Binder edits against a Rickettsiales acyl carrier protein

The target is acyl carrier protein from Rickettsiales, with this sequence: MSENIEQKIIAPSVDTLKNDDVKALDRAKIEQKIIQIVAETLRIDETKISLGSKFGDDLAADSLDLVELMMAIEEAFKCDIPDTETKKISTVADAVDYVTKHLNS

The starting design is a 91-residue minibinder: GVIEEIRFELLLMAREELKKIAKEEGLSADEKRRIFREMRRSVKAIVRDYIRRNNIDDFTPELRDEIRRDLKREFERNAERSMRRLIRRIR

Predicted starting complex, target first:
Amino acid sequence: MSENIEQKIIAPSVDTLKNDDVKALDRAKIEQKIIQIVAETLRIDETKISLGSKFGDDLAADSLDLVELMMAIEEAFKCDIPDTETKKISTVADAVDYVTKHLNS
Amino acid sequence: GVIEEIRFELLLMAREELKKIAKEEGLSADEKRRIFREMRRSVKAIVRDYIRRNNIDDFTPELRDEIRRDLKREFERNAERSMRRLIRRIR
């Protein structure tokens, strides 16, 4: 019999975790994680990245960088970003909005 | 330009094919990333080689469409085999 797999990150009770607490943490966590991914992929300082930053104009990402960014985001959040949506994502906020929408649906 | 647009489209196709194969093969995040970097290099080479072997120096609208079609077909024909070869190499 396998041990409780949450013994590493045990909260007081798994059954008492509410969707409201998870949703609030998810948004803030999503923002921070996406900023980290952008900083790592583009090799820029996190302090230079804001939600309004445009990947191309403000962060100097080329089109191949954008595809790599979207792939890294998909992997981190276990979500799918279709090509049609990839073409529409131009700012950091766009990426956050997409992930938030598709993790909560 | 035209070259960048075609590279972008091919790399999007590569990402979609890799997602499919990664699910079939159970690829880890690191394996997917390694294969994608190799595909990024391959896309650049495919476009460069096409331009060179056809002596293309002027991009009319008709030529742009032809290049796009030819390279997409070449990619579709070869991408799965190339990715499976890469998977065997890293495993």

All structures and binding outcomes here are computational estimates, and none has been measured.

Round 1 makes L12Q and L18N in helix 1 of the starting design, the first reference. Binder L12 rests against target V67, D83 and T86, and binder L18 against target M71. Predicted affinity falls sharply. The modelled complex is too uncertain to read contacts from. Polar amides probably cover V67 and M71 poorly, though either edit could be responsible.

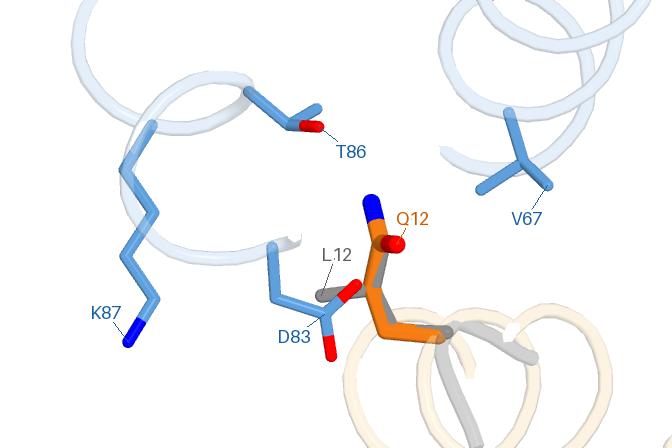
L12Q beside target V67, D83, T86 and K87, with the old side chain gray, the new one orange and target residues blue. Throughout, dashed lines are the polar contacts of just the one model drawn; the description keeps to bonds found in a majority of the models.

Round 2 pairs R15Q with L18V. Binder R15, on helix 1, lies across target V67 and M71, forms a salt bridge with D83, and hydrogen-bonds to T86 and the I81 backbone. L18 touches target M71. The pair underperforms badly in silico, and no reliable binding mode emerges. Lost charge at 15 and shorter reach at 18 are both plausible causes.

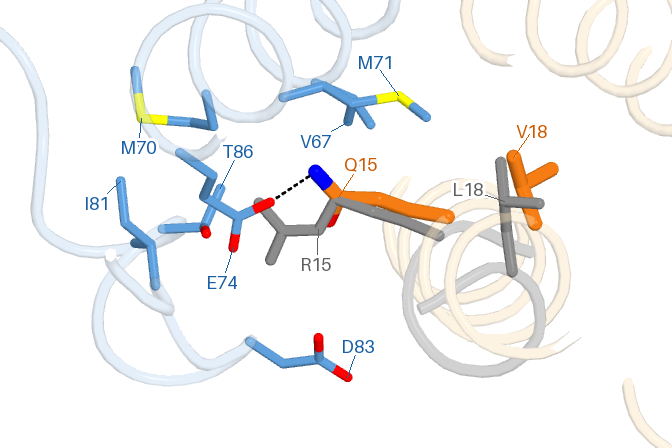
R15Q and L18V with target V67, M70, M71, E74, I81, D83 and T86.

Round 3 tries K19H and K44L. On helix 1, K19 forms salt bridges with target E74 and D80, while K44 on helix 2 touches target L64. Together the edits are predicted to be deleterious. The binder's placement becomes uncertain, perhaps because removing positive charge weakens attraction to this acidic surface.

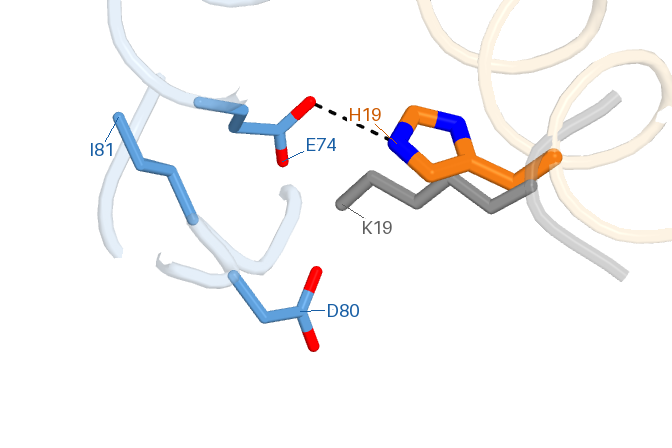
K19H near target E74, D80 and I81.

Round 4 combines F8L and R40H. F8, on helix 1, sits against target S63, V67 and K87. R40, on helix 2, pairs with target D62, D65 and E68 and leans on L64. Predicted affinity falls. There is no dependable structure to inspect, but leucine offers less surface than phenylalanine, and a short, mostly neutral histidine seems a poor match for clustered carboxylates.

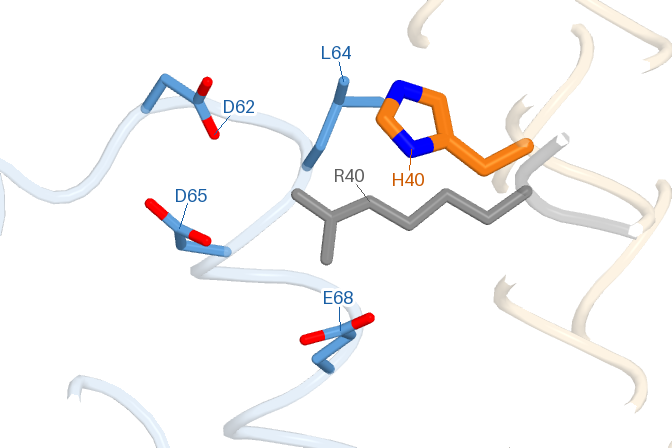
R40H among target D62, L64, D65 and E68.

Round 5 makes the single edit K32E on helix 2, where the lysine forms a salt bridge with target E75. The variant underperforms in silico. Its position on the target is unresolved, and the likely cause is that the charge reversal turns attraction to E75 into repulsion.

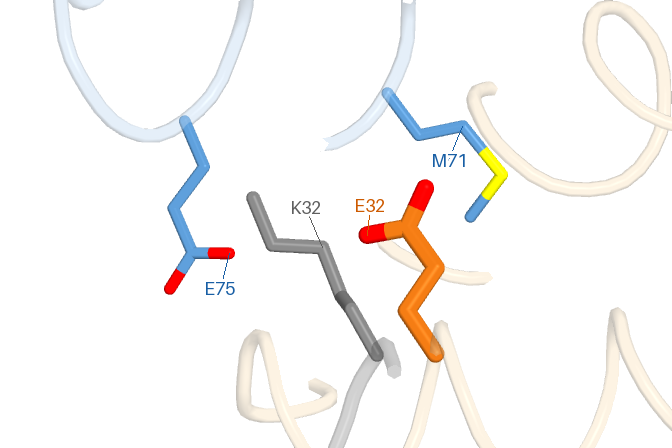
K32E with target M71 and E75.

Round 6 brings R15K and R64Q. R15 spans target V67 and M71 and makes polar contacts with I81, D83 and T86. Binder R64, on helix 3, has no lasting contact with the target. Predicted affinity rises sharply, and this design becomes the reference. K15 still covers V67 and M71, but gives up the arginine's polar partners for a salt bridge with E74. Q64 stays off the interface, and binder E16 now lies near the like-charged target E74 and D80. The new pairing with E74 may explain the gain, although neither edit is tested alone.

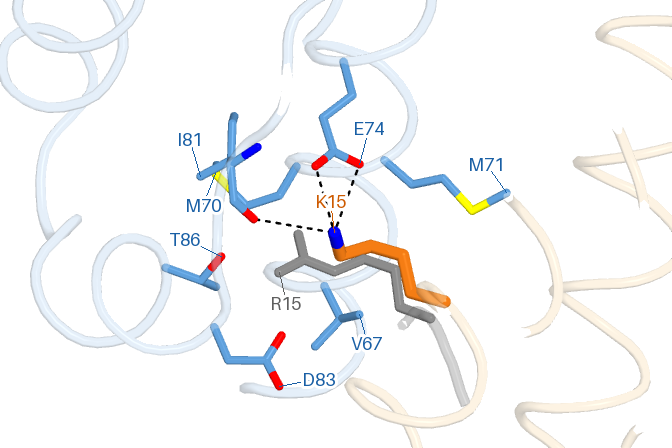
R15K with target V67, M70, M71, E74, I81, D83 and T86.

Round 7 tests R40Q, replacing the arginine that pairs with target D62, D65 and E68 and lies along L64. The edit is predicted to be strongly deleterious. Q40 only grazes L64 and E68, and the salt bridges are gone. A neutral amide apparently cannot stand in for a cation at this acidic cluster.

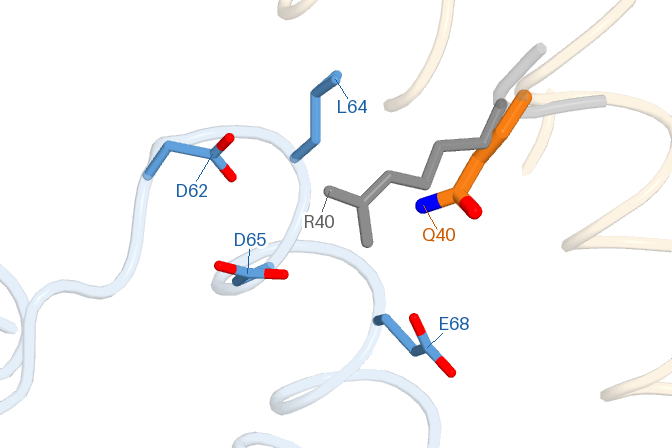
R40Q facing target D62, L64, D65 and E68.

Round 8 joins K19H and R40M. K19 pairs with target E74 and D80, and R40 with D62, D65 and E68. Predicted affinity drops steeply. H19 manages a hydrogen bond to E74, and M40 retains contact with target L64, but neither forms a salt bridge. Binder R33 picks one up with target E75, which seems too little to offset the charge lost on both helices.

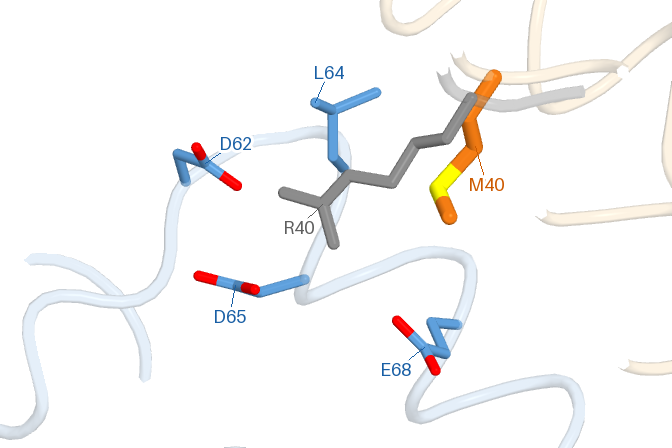
R40M beside target D62, L64, D65 and E68.

Round 9 introduces L11F and L18Y on helix 1. L11 contacts target L64 and V67, and L18 contacts M71. The design underperforms by a wide margin in silico. Both rings keep the leucines' partners, but binder K15 leaves target V67 and swaps its salt bridge from E74 to D83. The added bulk may shift how the helix sits, though the effect cannot be assigned to one ring.

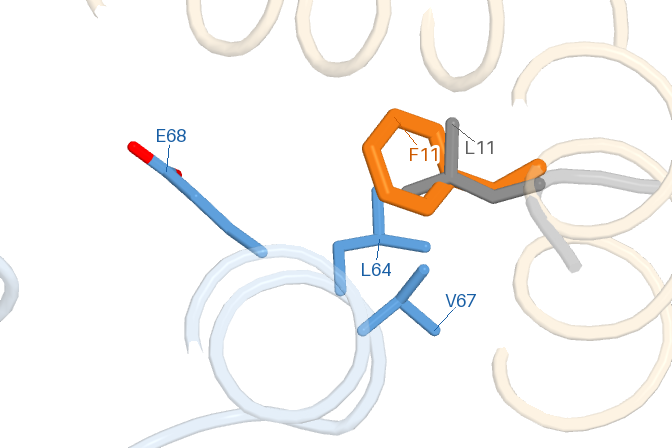
L11F with target L64, V67 and E68.

Round 10 makes G1S and F8L. G1, at the binder's N-terminus, has no persistent partner, while F8 touches target S63, V67, T86 and K87. Predicted affinity falls. S1 remains clear of the target, and L8 reaches only S63. The missing ring is the likelier cause, since leucine no longer covers the surface between V67 and K87.

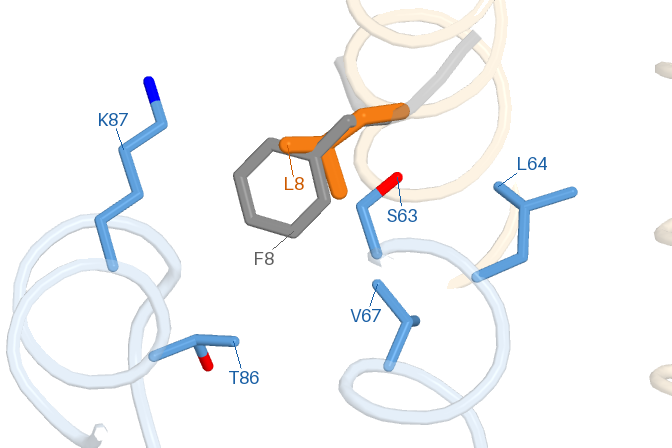
F8L with target S63, L64, V67, T86 and K87.

Round 11 tests L11G, at the leucine lying against target L64 and V67. The edit is predicted to be beneficial and is carried forward in the new reference, along with R15K and R64Q. G11 hardly meets either residue, but contacts appear elsewhere: binder E4 hydrogen-bonds to target S63, binder R37 reaches target E68, and binder V43 meets target L64. Glycine usually costs helix stability, yet here the vacated space may let the binder settle closer. That reading also fits the poor result with F11.

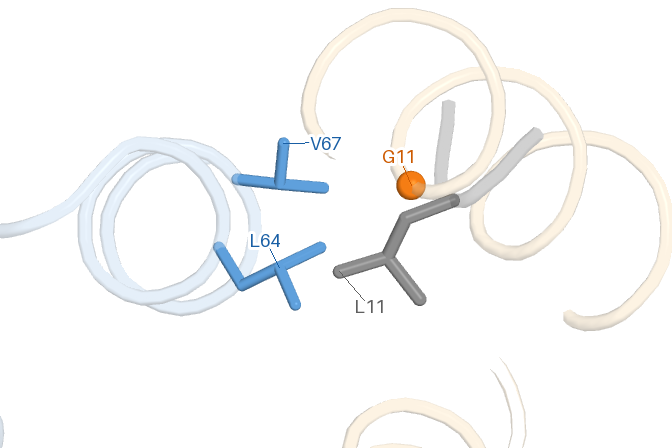
L11G next to target L64 and V67.

Round 12 tries K15Y. In the current reference, K15 touches target V67 and M71, pairs with E74 and hydrogen-bonds to the I81 backbone. The variant underperforms in silico. Y15 lies against M71 and E74 and hydrogen-bonds to the latter, but loses V67, I81 and the salt bridge. A rigid, neutral ring probably cannot match a flexible chain with a charged tip here.

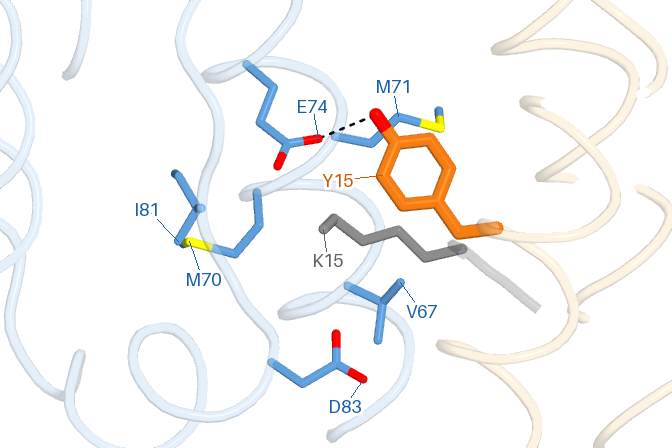
K15Y among target V67, M70, M71, E74, I81 and D83.

Round 13 combines K15W and R40Q. K15 links target V67, M71, E74 and I81, while R40 pairs with D62, D65 and E68. Predicted affinity falls. W15 touches M71 and E74, and Q40 touches target L64 and hydrogen-bonds to its backbone. Binder K19 loses target D80, while binder R33 gains a salt bridge with target E40. Neither edited position keeps a salt bridge, which probably accounts for the decline.

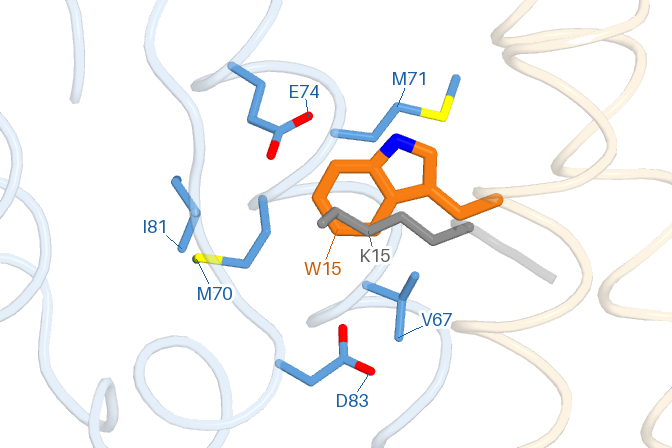
K15W among target V67, M70, M71, E74, I81 and D83.

Round 14 makes E4H and K32Y. E4, early in helix 1, hydrogen-bonds to the side chain and backbone of target S63, and K32 pairs with target E75. The combination is predicted to be deleterious. H4 still touches S63 but hydrogen-bonds only through its own backbone, and Y32 contacts target M71 instead of E75. Either loss of polar contact could explain the result.

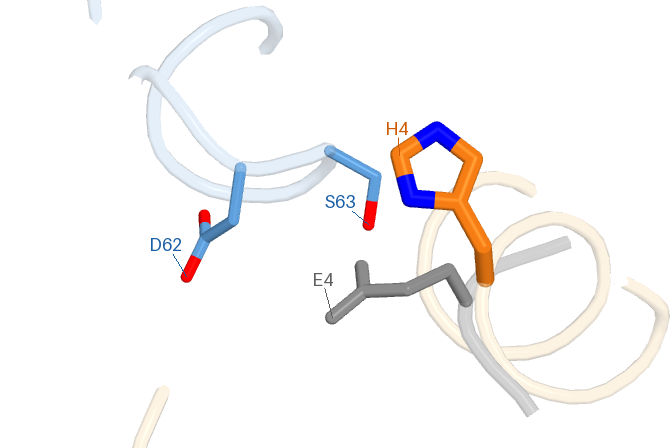
E4H near target D62 and S63.

Round 15 pairs K15R with F36L. K15 touches target V67, M71, E74 and I81, and F36, on helix 2, covers V67, E68 and M71. Predicted affinity declines. R15 keeps the lysine's partners and adds a salt bridge with D83, whereas L36 loses V67. The contacts point toward the smaller residue at 36, but arginine may contribute, since the design also improved when it was replaced in round 6.

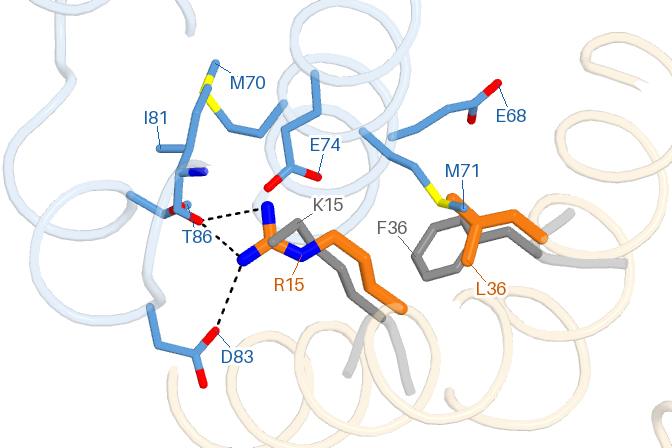
K15R and F36L with target E68, M70, M71, E74, I81, D83 and T86.

Round 16 tests R40K, at the arginine that pairs with target D62, D65 and E68 and touches L64. The edit is predicted to be roughly neutral, and the reference stays. K40 keeps L64, D65 and E68 but misses D62, while binder L12 and R37 lose contact with target T86 and E68, respectively. Set beside the uncharged replacements, this suggests that positive charge matters more here than arginine's particular shape.

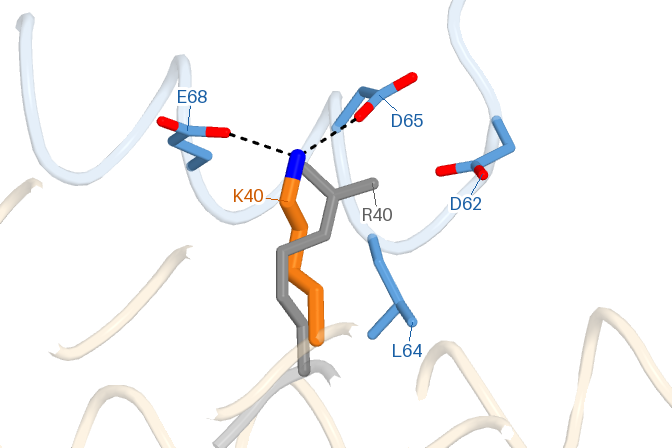
R40K with target D62, L64, D65 and E68.

The best design overall comes from round 11 and carries L11G, R15K and R64Q. It far outperforms the start in silico, and its interface is modelled with confidence. Its sequence is: GVIEEIRFELGLMAKEELKKIAKEEGLSADEKRRIFREMRRSVKAIVRDYIRRNNIDDFTPELQDEIRRDLKREFERNAERSMRRLIRRIR

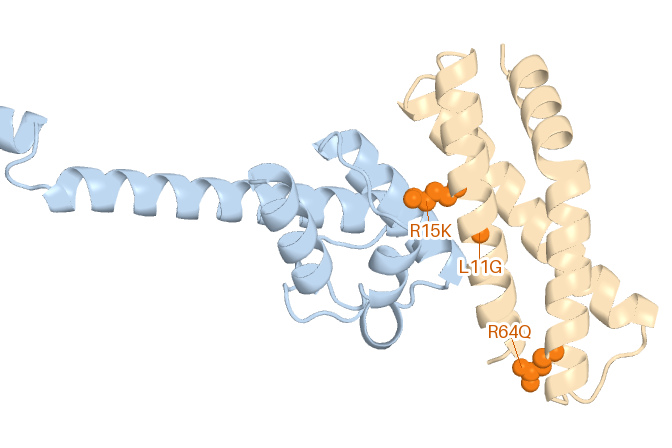
The final complex, with the target pale blue, the binder pale orange and side chains that differ from the start as orange spheres.

The predictions favor a binder that covers the target's hydrophobic L64, V67 and M71 and meets the surrounding acids with positive charge. They favor arginine or lysine at binder position 40 for the target's D62, D65 and E68 cluster, lysine at 15 for E74, and lysine at 32 for E75. Binder K19, facing target E74 and D80, and binder E4, at target S63, also look worth keeping, though they were only changed alongside other edits.

The same caveat applies to the hydrophobic positions, where the predictions favor phenylalanine at 8 and 36 and leucine at 12 and 18. At position 11 they prefer glycine to leucine, which seems to leave room for target L64 and V67. They disfavor bulk at 11, aromatic rings at 15, an acid at 32 and uncharged residues at 40.